Side-chain replacements in a nanobody against a Hoeflea DUF1737 protein

The target is the DUF1737 domain-containing protein from Hoeflea.

Target sequence: MKLYRFLTGPDDSAFCHKVSLALSKGWQLHGSPSLSFNAATGLMHCGQAVTKEVEGKAYDPDMKLGDQ

Starting nanobody, numbered sequentially along the chain: QVQLVESGGGLVQAGGSLRLACIASGRTFTIDAIAWFRQAPGKEREFVAAIRWYAGSTYYGESVKGRFTISRDNAKNTVYLQMNRLKPEDTAVYFCAAYEGGGYYTSRDKLYDFWGQGTQVTVSS

All structures and effects on binding described here come from a structure prediction model and are presumably reasonable guesses, but none is a measured result.

The first template is the starting nanobody, whose CDR1 residue F29 rests against A14, H17, K18 and L21 on a target helix. What does the replacement F29G do?

Prediction: It is expected to hurt. Glycine retains only a faint contact with the target's K18. A phenyl ring can cover the nonpolar parts of several side chains along a helix, and removing it probably leaves that surface exposed.

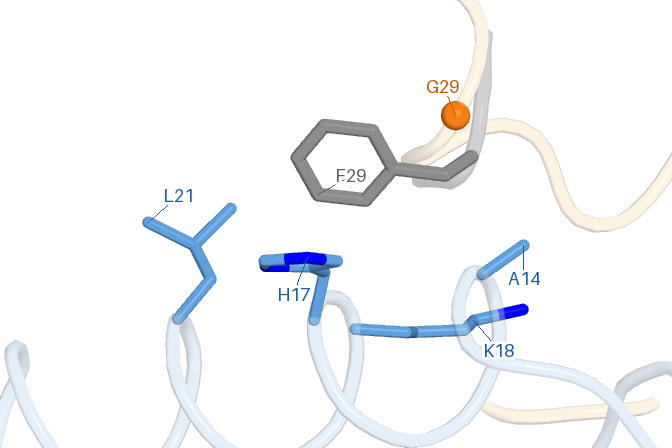
F29G beside target residues A14, H17, K18 and L21, with the old side chain in gray, the new one in orange and the target's residues in blue. Dashes in these pictures mark polar contacts in a single prediction; only those that persist from model to model count as bonds in the text.

Also in CDR1, the nanobody's R27 just grazes the target's L21. How does a variant with R27K compare with the template?

Prediction: Predicted affinity stays about the same, and the template is kept. The lysine makes no lasting contact with the target. Arginine had little to lose here, and the positive charge is preserved.

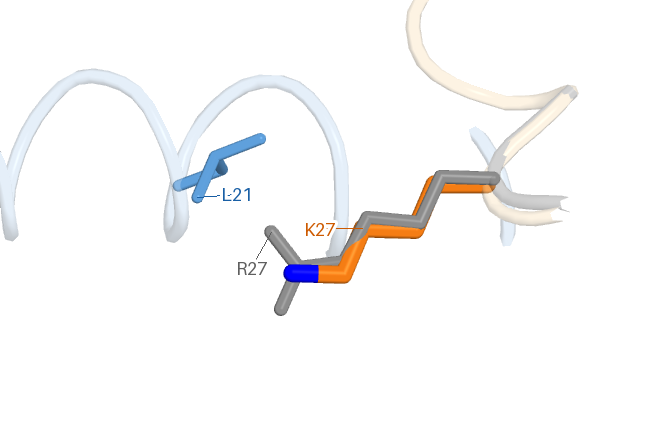
R27K shown with target residue L21.

R52, in the nanobody's CDR2, has no consistent contact with the target in this template. What follows from R52K?

Prediction: The variant comes out level in the prediction and is not carried forward. Lysine does not engage the target either, so one basic side chain replaces another with no evident effect on the interface.

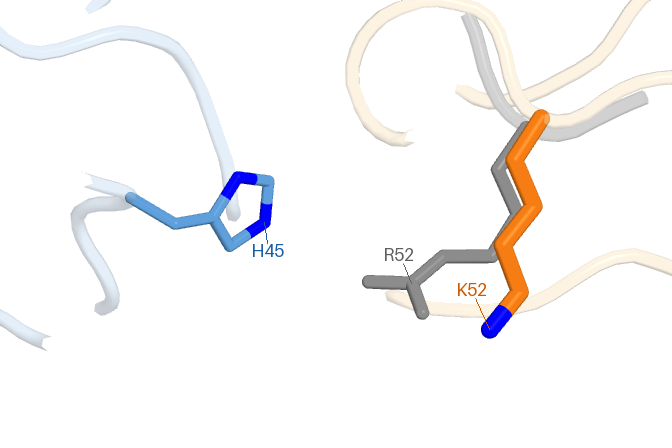
R52K shown with target residue H45.

The nanobody's D32, in CDR1, forms a salt bridge with the target's K18. What happens when D32E lengthens this side chain by one carbon?

Prediction: Predicted affinity increases, and this variant becomes the template. E32 keeps the salt bridge and also reaches a target strand, where it lies against L7 and T8 and hydrogen bonds to both the backbone and the side chain of T8. The nanobody's R52 now hydrogen bonds to T8 as well. The extra length seems to let one acidic residue engage the helix and the strand together.

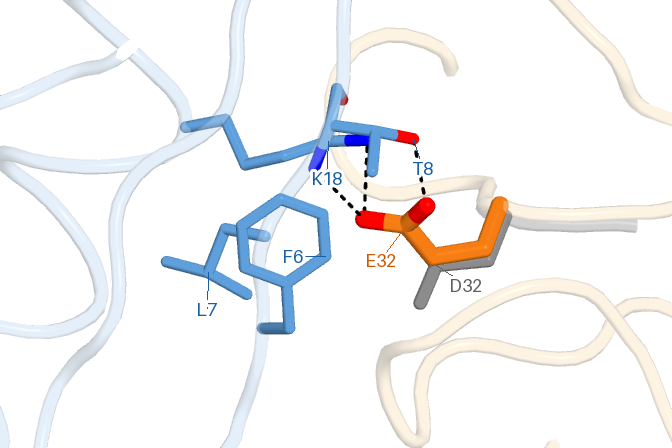
D32E among target residues F6, L7, T8 and K18.

In CDR3, the nanobody's G102 brushes the target's F6, while its neighbor G103 makes a backbone-to-backbone hydrogen bond with that residue. How does G102R fare?

Prediction: The variant is much less likely to bind, by the model, and is dropped. The model cannot place it on the target with confidence, so there are no reliable new contacts to read. A plausible explanation is that this stretch runs too close to the target strand to admit a large side chain, or needs a backbone shape that glycine adopts most easily.

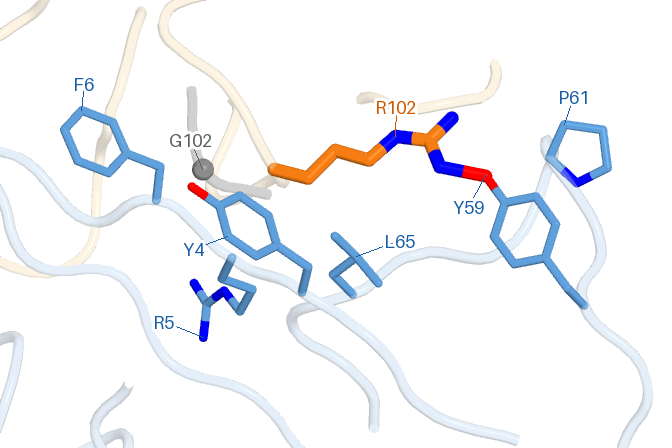
G102R with nearby target residues including R5, F6, P61 and L65.

The template still has R27 in CDR1, in glancing contact with the target's L21. What is the effect of R27V, which puts a short, nonpolar side chain there?

Prediction: There is no appreciable change in predicted affinity, so R27 stays. Valine does not settle against L21 or any other target residue. Since arginine, lysine and valine perform alike, neither charge nor length appears to matter much at this position.

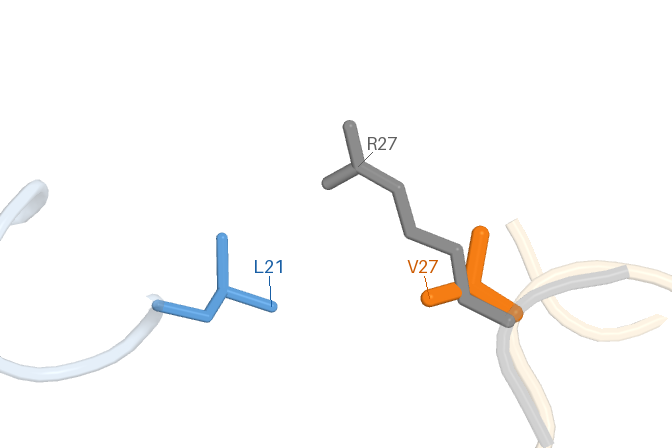
R27V shown with target residue L21.

A55, in the nanobody's CDR2, makes only slight contact with the target's H45. What comes of removing its methyl group with A55G?

Prediction: This replacement is expected to help, and it joins D32E in the template. G55 itself only skims the target's T41, L43 and H45. The larger change is next door, where the nanobody's Y54 now lies against L43 and H45 and hydrogen bonds to the backbone of M44. Glycine probably lets the loop adjust so that the tyrosine sits better on this target strand.

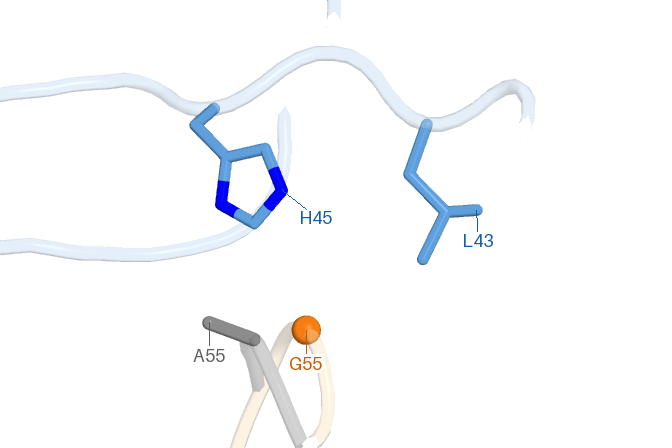
A55G beside target residues L43 and H45.

The nanobody's G101, in CDR3, hydrogen bonds through its backbone to the target's R5. What does the model make of G101I?

Prediction: Predicted affinity falls sharply, and the glycine is retained. No trustworthy arrangement of the complex emerges for this variant. Isoleucine is bulky and branches close to the backbone, so it may crowd the target or prevent the loop from taking the shape that the bond to R5 requires.

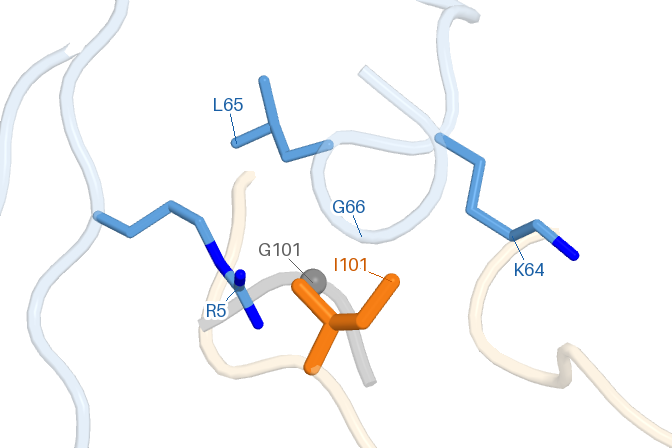
G101I with target residues R5, K64, L65 and G66.

Position 55 of the nanobody now holds glycine, lightly touching the target's T41, L43 and H45. How does G55Y compare?

Prediction: The variant is about as likely to bind as the template, by the model, so G55 remains. Y55 lies against the target's G9 and H45 and hydrogen bonds to the backbones of G9 and C46. Meanwhile the nanobody's Y54 gains contact with A14 but loses G9, L43 and its hydrogen bond to M44. The gains and losses appear to cancel. Position 55 evidently has room for a large residue, so the advantage of glycine over alanine is unlikely to be a simple matter of size.

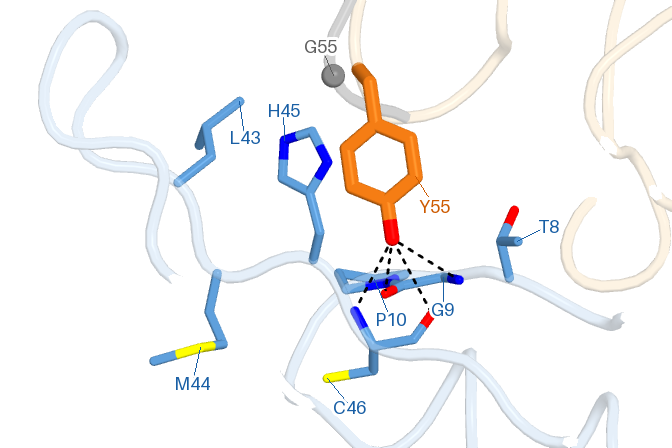
G55Y among target residues including G9, L43, M44, H45 and C46.

In the template, the CDR2 residue Y54 spreads across the target's G9, P10, L43, M44 and H45 and hydrogen bonds to the M44 backbone. What happens with Y54E?

Prediction: Predicted affinity decreases, and the variant is set aside. Glutamate still meets G9 and P10 but loses the strand from L43 to H45, hydrogen bond included. A smaller, charged side chain probably cannot cover this patch as a broad aromatic ring does.

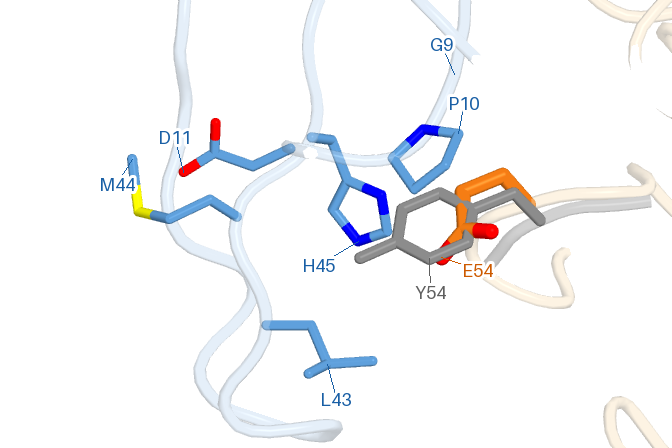
Y54E with target residues including G9, P10, L43, M44 and H45.

Starting again from the nanobody's Y54, with the same contacts on G9, P10 and L43 to H45 of the target, what does the positively charged replacement Y54R do?

Prediction: It comes out behind in the prediction, and Y54 stays. Of the tyrosine's partners, arginine keeps only P10. Both charges lose ground here, which suggests that the site prefers the shape and hydrogen bonding of tyrosine to a charged group of either sign.

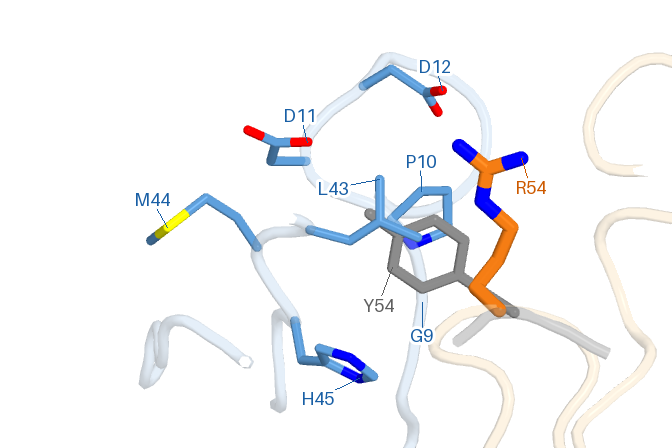
Y54R with target residues including P10, D11, L43, M44 and H45.

R108, in the nanobody's CDR3, reaches a target loop, forming a salt bridge with D62 and a hydrogen bond to the backbone of P61. What is the result of R108K?

Prediction: The nanobody is less likely to bind, by the model, so the arginine is kept. Lysine holds neither interaction and finds no other stable partner on the target. Positive charge alone seems insufficient. Arginine's longer reach and its flat guanidinium group, which can donate hydrogen bonds in several directions, probably let it engage both residues at once.

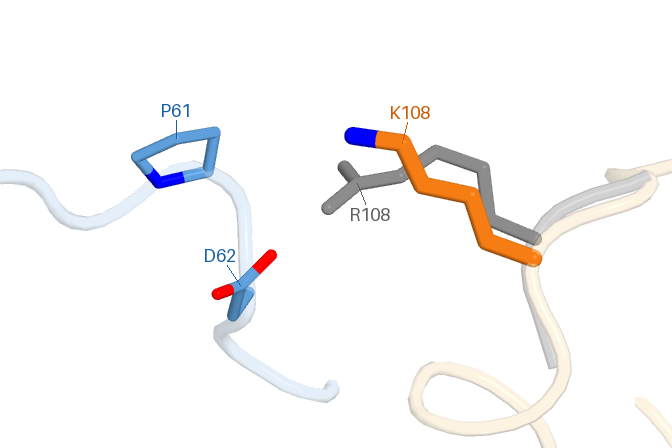
R108K beside target residues P61 and D62.

Nearby in CDR3, the nanobody's K110 leans against the same target D62 and forms a salt bridge with it. How does K110R fare?

Prediction: Predicted affinity holds roughly steady, and the template keeps its lysine. R110 preserves the salt bridge, though it no longer nestles against D62. Unlike position 108, this position seems to be served equally well by either basic residue.

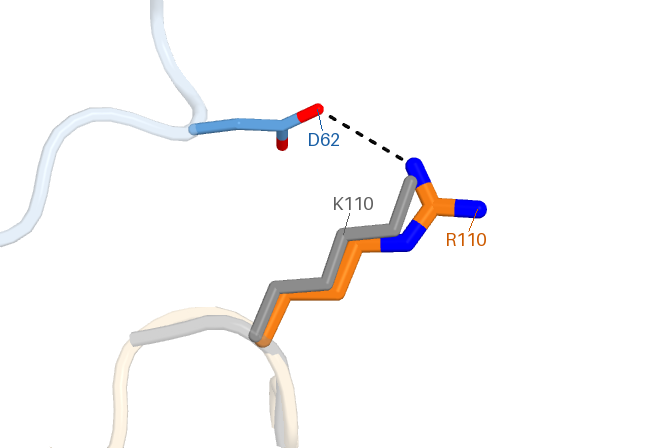
K110R beside target residue D62.

Back at the nanobody's G102, which lightly contacts the target's F6, what is the effect of G102Q, an uncharged polar replacement?

Prediction: It is expected to hurt badly and is not adopted. Glutamine reaches the target's L65, but the nanobody's G103 loses its backbone-to-backbone hydrogen bond with F6. Making room for the side chain probably shifts CDR3 away from the strand. Arginine also does very poorly here, so the likelier common cause is the loss of glycine's small size or flexibility, and not charge.

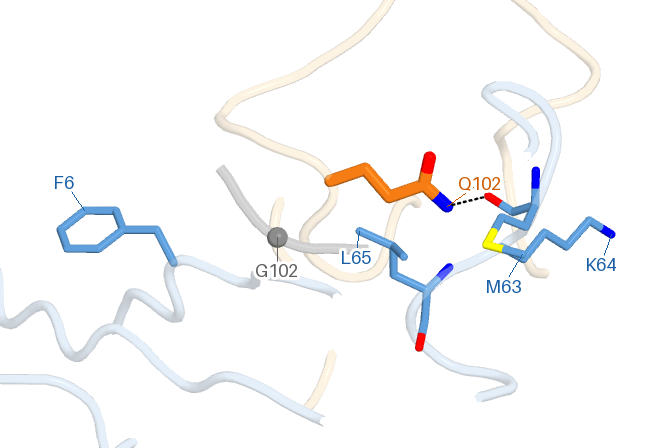
G102Q with target residues F6, M63, K64 and L65.

In the current template, the CDR1 residue F29 sits against H17, K18 and L21 of the target helix. What does F29D do by placing an acid near that lysine?

Prediction: The variant comes out far behind in the prediction, and F29 is retained. Aspartate makes only marginal contact with K18, with no salt bridge, and the nanobody's E32 loses its close fit against the target's T8. As with glycine, the ring's cover of the helix is gone. A charge beside nonpolar surface may add a further penalty, and the disturbance seems to spread along CDR1.

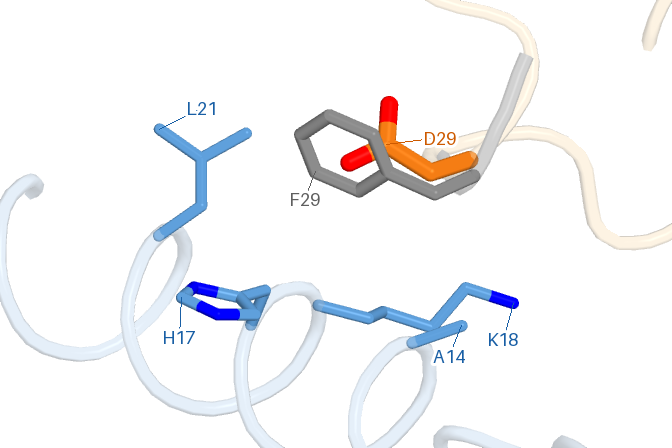
F29D beside target residues A14, H17, K18 and L21.

The nanobody's D113, in CDR3, lies close to the target's D67, which carries the same negative charge. What happens with D113E?

Prediction: Predicted affinity rises, and this variant becomes the template. E113 rests against the target's K64 and G66 and hydrogen bonds to the G66 backbone, and the close approach to D67 is no longer seen. The charge is unchanged, so the benefit probably comes from the longer side chain moving its carboxylate to a more favorable spot.

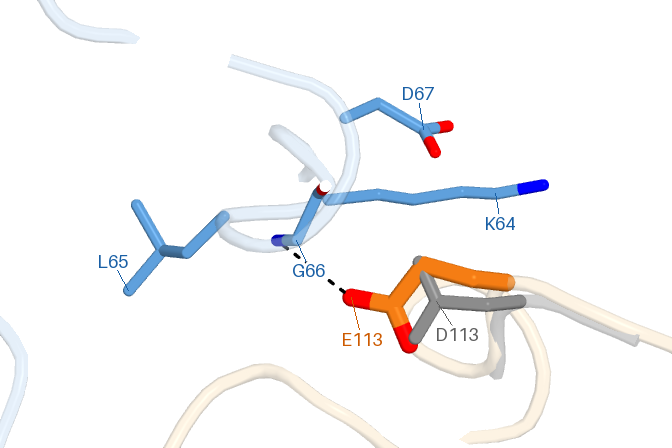
D113E among target residues K64, L65, G66 and D67.

The best design overall carries D32E, A55G and D113E. Its modelled interface is confident, and it comes out far ahead of the starting nanobody in the prediction.

Final nanobody sequence: QVQLVESGGGLVQAGGSLRLACIASGRTFTIEAIAWFRQAPGKEREFVAAIRWYGGSTYYGESVKGRFTISRDNAKNTVYLQMNRLKPEDTAVYFCAAYEGGGYYTSRDKLYEFWGQGTQVTVSS

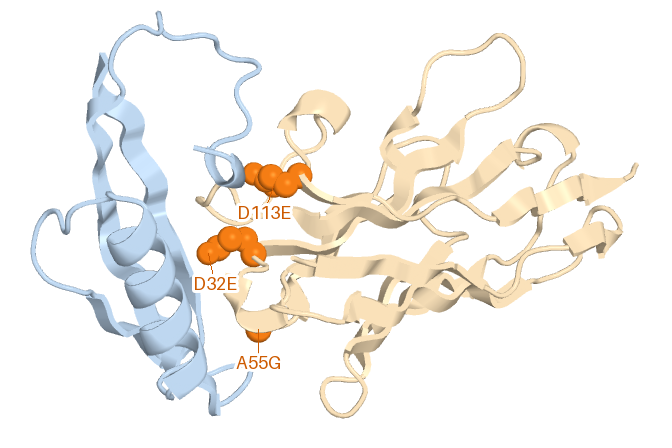
The whole final complex, with the target in pale blue, the nanobody in pale orange and the side chains that differ from the start as orange spheres.

For this target, the predictions favor aromatic side chains at nanobody positions 29 and 54: phenylalanine against the target helix from A14 to L21, and tyrosine across G9, P10 and L43 to H45. Glycine or aspartate at 29, and glutamate or arginine at 54, are best avoided. At nanobody position 55, glycine is favored over alanine, apparently for the way it seats Y54, and tyrosine does about as well as glycine.

The predictions also favor charged residues with enough reach. In the nanobody, glutamate at 32 links the target's K18 and T8, and glutamate at 113 meets K64 and G66, whereas aspartate sits near the like charge of D67. Facing the target's D62, position 108 prefers arginine to lysine, while 110 accepts either. Position 27 tolerates the replacements tried. So does 52, though lysine is tested there only before the arginine gains its bond to T8.

Finally, the predictions favor keeping glycine at nanobody positions 101 and 102, where the CDR3 backbone hydrogen bonds to the target's R5 and F6 through residues 100, 101 and 103. Every larger side chain tried at these two glycines sharply lowers predicted affinity.